The target is a type III secretion system (T3SS) SseB-like protein from Kribbella.

Target sequence: MSEYLVAPMEEPDWVVSAEELAAALRERWPLARVGLGAVEGSSMLLEALIPLQPAPRELGVALSGTGQAVTLEPADLEAAAEFAVWFAGTLLPGRGIHLIEPGSMRSVEIVAGVSADEVRAGLT

Starting nanobody, numbered sequentially along the chain: QVQLQESGGGLVQPGGSLRLSCAASGSLTSILAMGWYRQTPGNQRELVATIRGDGKIKYADSLKGRFTISRENAENTVYLQMNSLKPEDTAIYYCKYSNIDSPGDPAYYWGQGTQVTVSS

Backbone model:
Amino acid sequence: MSEYLVAPMEEPDWVVSAEELAAALRERWPLARVGLGAVEGSSMLLEALIPLQPAPRELGVALSGTGQAVTLEPADLEAAAEFAVWFAGTLLPGRGIHLIEPGSMRSVEIVAGVSADEVRAGLT
Amino acid sequence: QVQLQESGGGLVQPGGSLRLSCAASGSLTSILAMGWYRQTPGNQRELVATIRGDGKIKYADSLKGRFTISRENAENTVYLQMNSLKPEDTAIYYCKYSNIDSPGDPAYYWGQGTQVTVSS
Repeated sequence: MSEYLVAPMEEPDWVVSAEELAAALRERWPLARVGLGAVEGSSMLLEALIPLQPAPRELGVALSGTGQAVTLEPADLEAAAEFAVWFAGTLLPGRGIHLIEPGSMRSVEIVAGVSADEVRAGLT
Repeated sequence: QVQLQESGGGLVQPGGSLRLSCAASGSLTSILAMGWYRQTPGNQRELVATIRGDGKIKYADSLKGRFTISRENAENTVYLQMNSLKPEDTAIYYCKYSNIDSPGDPAYYWGQGTQVTVSS
């Protein structure tokens, strides 16, 4: 199990709506457990846990308090790459974001039309 | 809280060289990029050079070949070597660090700026 980040390299002029992300997550992954964080002490606008196939794979998703970054934990690279491509295409079309491996800080830009396989290959 | 300290600016003759440095204090664990920007009066800050956490480097097209960005990982220090300086390089130079702070919040830190003046 690993952790990944989805974030811009340049300071963005956008904020992802937690409500829109929640709706999109539920549409794409009907079994996702999605919670909107708005309680005192919470720094995340949204947290979700997505069961994946084959069990017991899962993808944890957390939208940062700024709405400008997503932490993926737990995640494997395949799930992280699929999420990053879907996230960029669905919520941030035409915007610059990267899938980032913490520690090494290796990253792959999520360009229009890129496949999850191409993104995964960029971090192997 | 991260604080950035630039040094190395000053007055230099055309054709001369300067080396700027920017050191970050505080804990930086997820540095996305470090870089240099410059600003002249009445204009917005413009990119000079960046180096990403993975080492990928980008320069403004107009500055290729004269400026070199580098980093020292152990001290979170970024450098800008400026050669063949021209009067049009006169500006305030700012370092910028882009980081993911805990717990996953993007953060952008700017230095206070250092003046570079190129004149005879």

All structures and effects on binding described here come from computed models of the complex, not from measurements.

What does Asp105Tyr, in the binder's CDR3, do? It greatly improves predicted binding. Tyrosine keeps the aspartate's hydrogen bond to the backbone of target Gly65, adds bonds to target Ser43, and lies against the target's Ser64–Thr66 loop. Its ring and hydroxyl probably let it bridge the two loops. This mutant becomes the parent, the design on which further swaps are made.

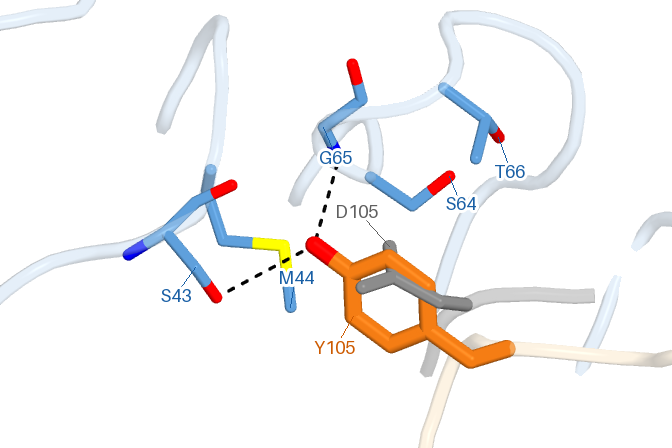
Asp105Tyr is shown with the old side chain in gray, the new one in orange, and target Ser43, Met44 and Ser64–Thr66 in blue. Dashes in these pictures mark polar contacts in a single prediction; some don't hold up in repeat predictions, and the text doesn't count them.

How does Tyr105Ser fare at the same position? Predicted binding is reduced, so tyrosine stays. Serine also has a hydroxyl but makes no lasting contact with the target, probably because it is too short to reach across those loops.

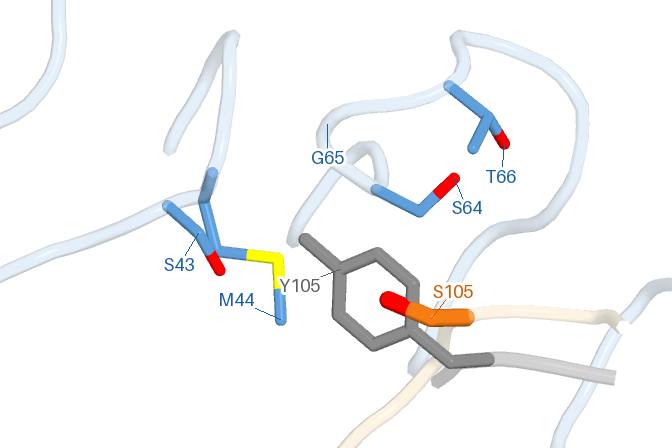
Tyr105Ser is shown beside target Ser43, Met44 and Ser64–Thr66.

What happens when Ala33Leu in CDR1 is combined with Gly53Ala and Asp54Glu in CDR2? Predicted binding improves, and all three swaps are kept. Leu33 grazes target Glu10 as well as Met9, and Ala53 comes just within reach of target Met105. Glu54 only brushes target Met105 and Ser107, whereas aspartate lay against target Arg106 and bonded to the Ser107 backbone. These faint contacts do not explain the gain, and no single swap can be credited.

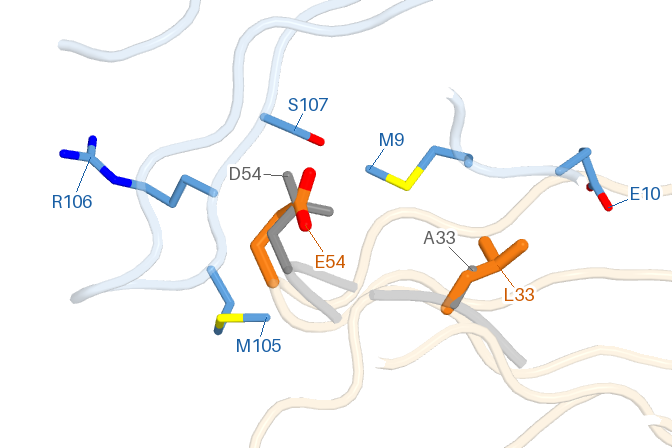
Asp54Glu and Ala33Leu appear with target Met9, Glu10 and Met105–Ser107.

What is the effect of Pro106Leu in CDR3? Predicted binding falls sharply, and the parent keeps proline. Proline rests on target Ala69, while leucine meets target Leu5 and Ala7 instead. Those hydrophobic contacts look reasonable, so the cost may lie in losing proline's constraint on the loop's shape.

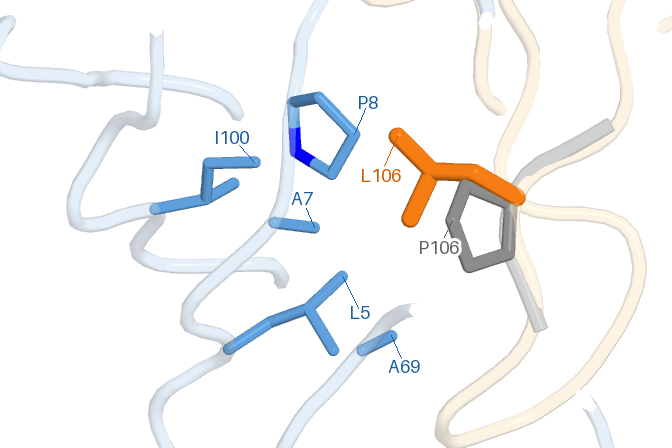
Pro106Leu is drawn among target Leu5, Ala7, Pro8, Ala69 and Ile100.

What about Pro103Tyr, also in CDR3? This mutant has greatly reduced predicted binding and is set aside. Proline lightly touches target Glu3, Met44 and Thr71, whereas tyrosine finds no stable partner. Binder Tyr105 also loses its hold on target Gly65 and Thr66, suggesting that Pro103 helps position the loop.

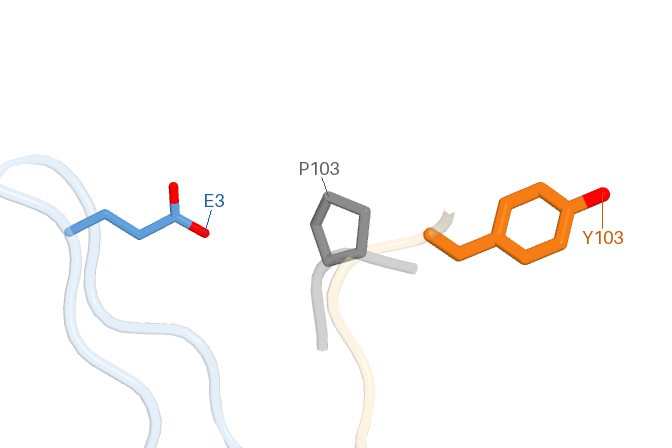
Pro103Tyr is shown with target Glu3.

How does the CDR3 swap Tyr105Asn compare with the parent? It reduces predicted binding and is not kept. Asparagine only skims the target's Ser64–Thr66 loop and lacks tyrosine's bonds to the Ser43 and Gly65 backbones. Contacts elsewhere shift both ways, but the small amide seems unable to replace the ring.

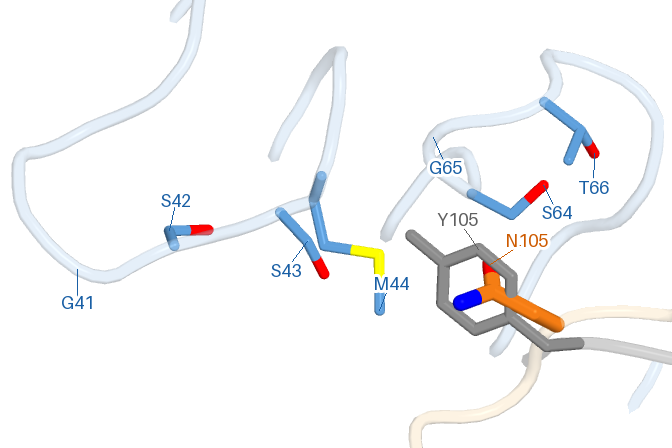
Tyr105Asn appears beside target Gly41–Met44 and Ser64–Thr66.

What follows from Leu32Gly in CDR1? Predicted binding is greatly reduced, so leucine remains. In the parent it nestles among target Met9, Ile100 and Met105, while the mutant cannot be placed reliably on the target. Removing the side chain probably takes away a hydrophobic anchor.

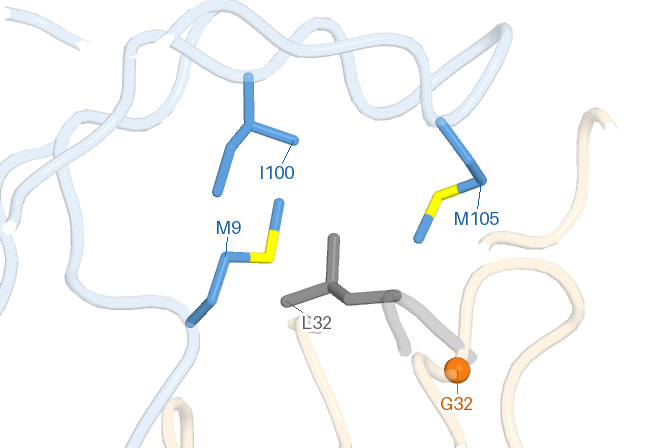
The Leu32Gly mutant is laid onto the parent's pose, with target Met9, Ile100 and Met105.

How does Lys96Leu, at the base of CDR3, turn out? The result is reduced predicted binding, and lysine is retained. Lysine forms a salt bridge with target Glu10 and a hydrogen bond to the target's Met9 backbone. Leucine touches Glu10 but can form neither, and new contacts from binder Leu33 and Arg52 apparently do not compensate.

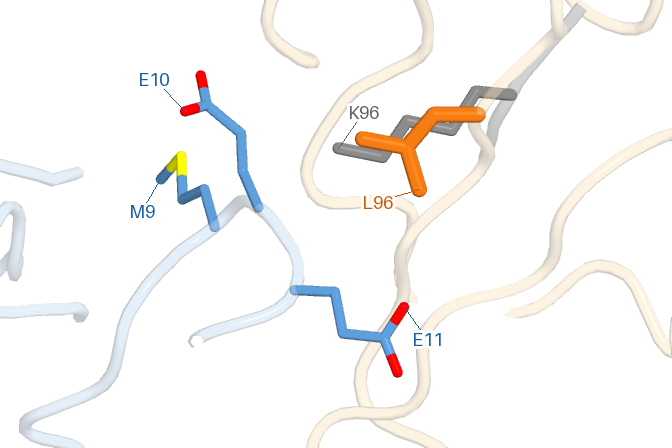
Lys96Leu is drawn with target Met9, Glu10 and Glu11.

What does Arg52Lys do in CDR2? Predicted binding is improved, making this mutant the parent. Arginine hydrogen-bonds to target His98 and Ser107, while lysine engages both the backbone and side chain of Ser107. The shorter residue may fit this strand better, and binder Leu33 also settles against target Met9.

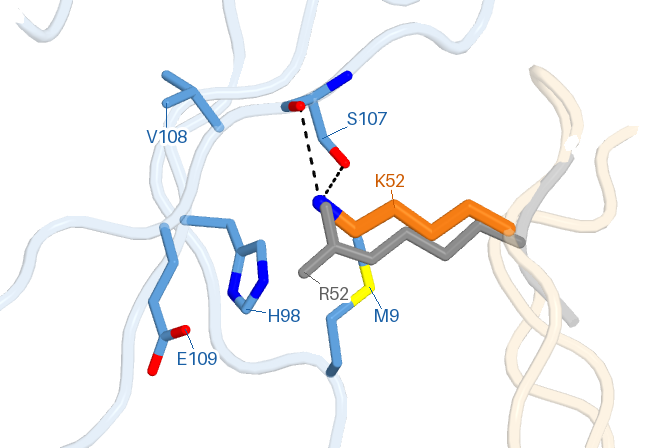
Arg52Lys is shown with target Met9, His98 and Ser107–Glu109.

What happens when Tyr105Asp returns the starting residue to CDR3? Predicted binding drops, and the parent stands. Aspartate hydrogen-bonds to target Ser64 and Thr66 but gives up tyrosine's bonds to the target's Ser43 and Gly65 backbones. The new bonds seem worth less than those combined with the ring's broad contact.

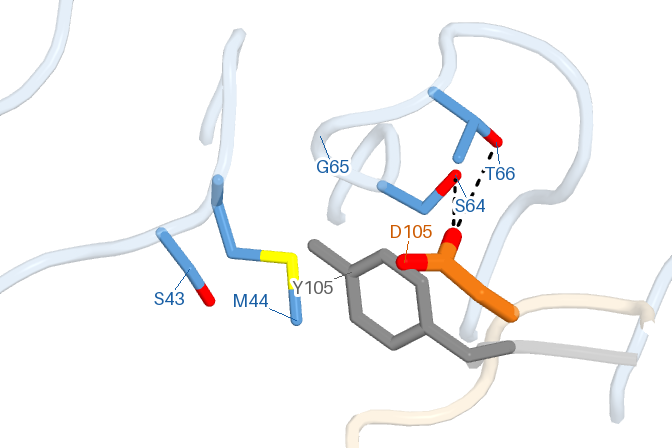
Tyr105Asp appears with target Ser43, Met44 and Ser64–Thr66.

How do Ser30Arg in CDR1 and Tyr105Arg and Pro106Tyr in CDR3 act together? They greatly reduce predicted binding, and none is carried forward. In the parent, Ser30 grazes target Met105, Tyr105 spans the target's Ser43 and Gly65 loops, and Pro106 meets target Ala69. The mutant's position on the target is uncertain. Losing Tyr105 and Pro106 is a plausible cause, given the earlier single swaps, but the three effects cannot be separated.

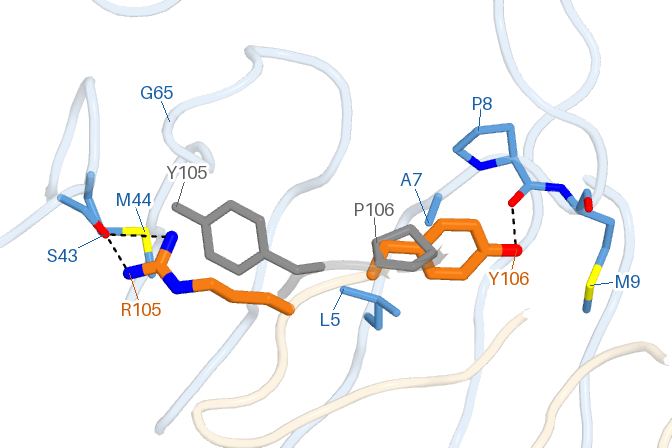
Tyr105Arg and Pro106Tyr are shown with target Leu5, Ala7–Met9, Ser43, Met44 and Gly65.

What comes of Ser98Val in CDR3? The swap improves predicted binding and joins the parent. Serine's hydrogen bond to the backbone of target Met9 gives way to nonpolar contact with the same residue, and binder Ile100 now reaches target Pro102. A small hydrophobic side chain appears to suit this spot beside the methionine better than a hydroxyl does.

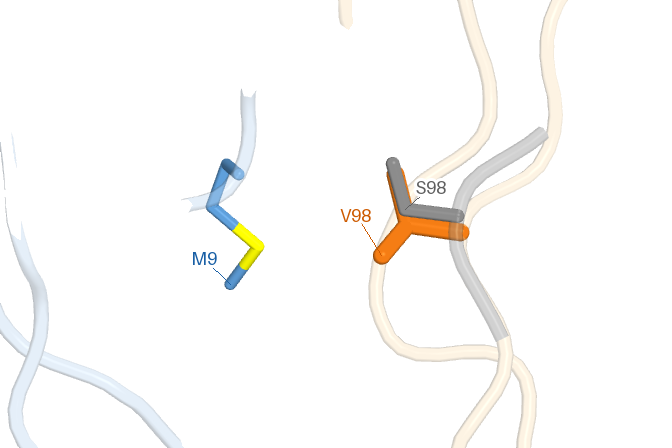
Ser98Val is drawn next to target Met9.

How does the CDR3 mutant Tyr108Asp perform? Its predicted binding is greatly reduced, so it is dropped. Tyrosine lies along the target's Pro8–Pro12 loop and bonds to the Pro8 backbone, whereas aspartate puts a negative charge near target Glu11. Binder Tyr37 and Lys96 lose their bonds to target Glu10, and binder Val98 parts from target Met9. Lost surface and charge repulsion probably both contribute.

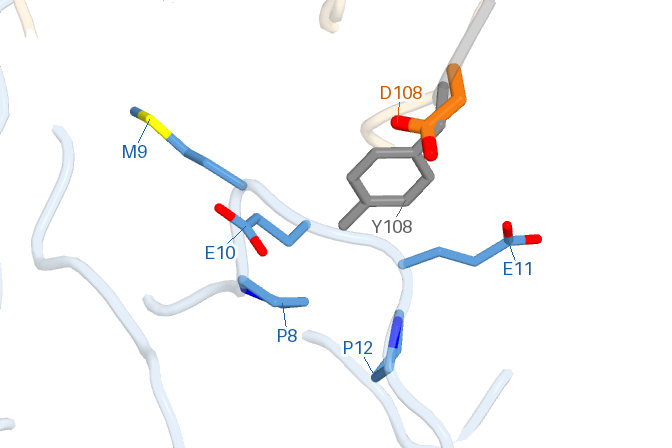
Tyr108Asp is shown along target Pro8–Pro12.

With binder Val98 in place, what does Tyr105Asp do? Predicted binding is again reduced, and tyrosine stays. Aspartate once more trades the ring's contacts and backbone bonds for hydrogen bonds to target Ser64 and Thr66. The bond from binder Gly104 to Ser64 also goes, and a new salt bridge from binder Lys96 to target Glu11 appears insufficient to offset the losses.

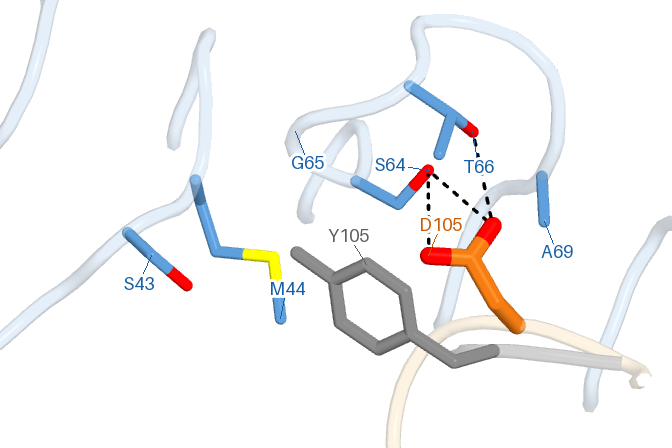
Tyr105Asp is drawn with target Ser43, Met44, Ser64–Thr66 and Ala69.

What is the result of Gly104Phe in CDR3? A large reduction in predicted binding leaves the parent as it was. Glycine's backbone hydrogen-bonds to target Ser64, while phenylalanine instead leans on target Glu3 and Pro102. Binder Tyr105 loses target Gly65 and binder Pro106 loses target Ala69, suggesting that the added bulk displaces the loop.

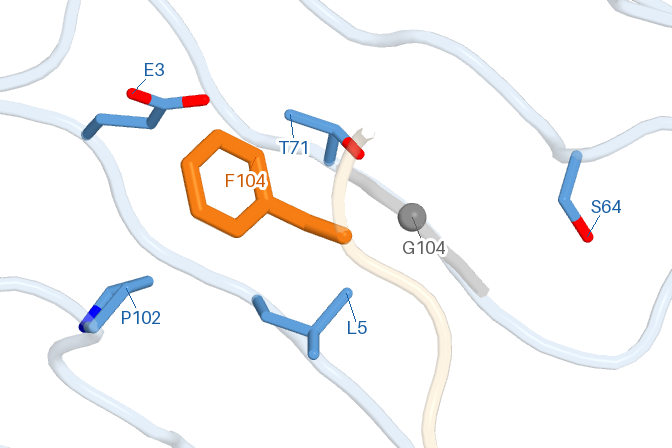
Gly104Phe appears among target Glu3, Leu5, Ser64, Thr71 and Pro102.

Where does Tyr108Ile, in CDR3, leave the design? Predicted binding is reduced, and the swap is not adopted. Isoleucine still contacts target Glu10 and Glu11, but not Pro8, Met9 or Pro12, and the bond to the Pro8 backbone is gone. It may cost less than aspartate did because it adds no negative charge.

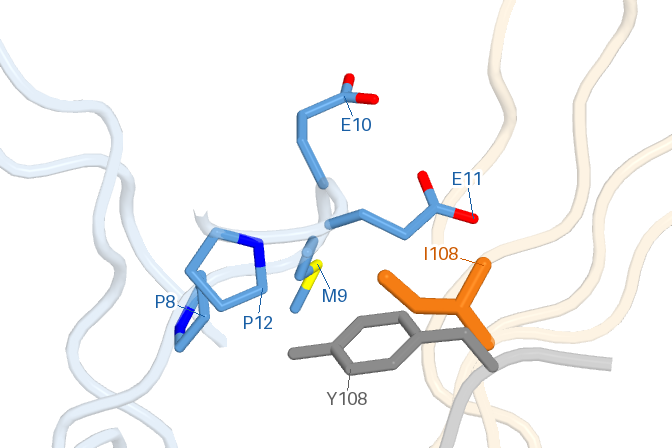
Tyr108Ile is shown beside target Pro8–Pro12.

How does Gly104Met fare in CDR3? Predicted binding falls steeply, so glycine is kept. Methionine reaches target Met44, but the backbone bond to target Ser64 disappears and binder Tyr105 again lets go of target Gly65. Since flexible and aromatic side chains both do this, the loop probably depends on glycine's small size or backbone freedom.

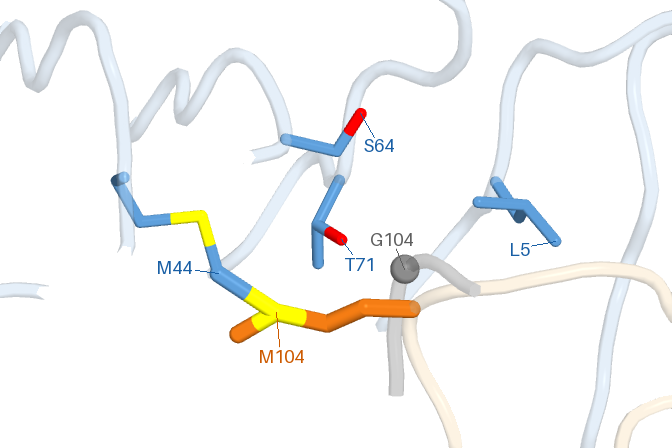
Gly104Met is drawn with target Leu5, Met44, Ser64 and Thr71.

The best design overall carries Ala33Leu, Arg52Lys, Gly53Ala, Asp54Glu, Ser98Val and Asp105Tyr. Its interface is modelled with confidence, and its predicted binding is greatly improved over the start.

Final sequence: QVQLQESGGGLVQPGGSLRLSCAASGSLTSILLMGWYRQTPGNQRELVATIKAEGKIKYADSLKGRFTISRENAENTVYLQMNSLKPEDTAIYYCKYVNIDSPGYPAYYWGQGTQVTVSS

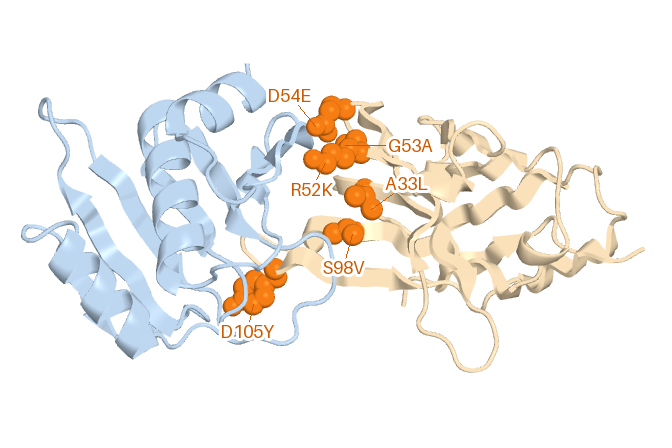
The whole final complex is shown with the target in pale blue, the binder in pale orange, and side chains that differ from the start as orange spheres.

Against this target, the predictions favor two binder tyrosines: Tyr105 across the target's Ser43 and Ser64–Thr66 loops, and Tyr108 along its Pro8–Pro12 loop. They favor hydrophobic side chains at binder positions 32 and 98, which join binder Leu33 and Ile100 in covering the patch around target Met9 and Met105. Lysine is preferred at binder 96, facing target Glu10, and at binder 52, facing target Ser107. In the final model, binder Glu54 also bonds to the Ser107 backbone, and framework Tyr37 and Trp110 bond to target Glu10 and Glu11, though none of these three is tested alone. The predictions disfavor shrinking either tyrosine, stripping the side chain from binder Leu32, putting an acid at binder 108, replacing binder Pro103 or Pro106, and adding bulk at binder Gly104.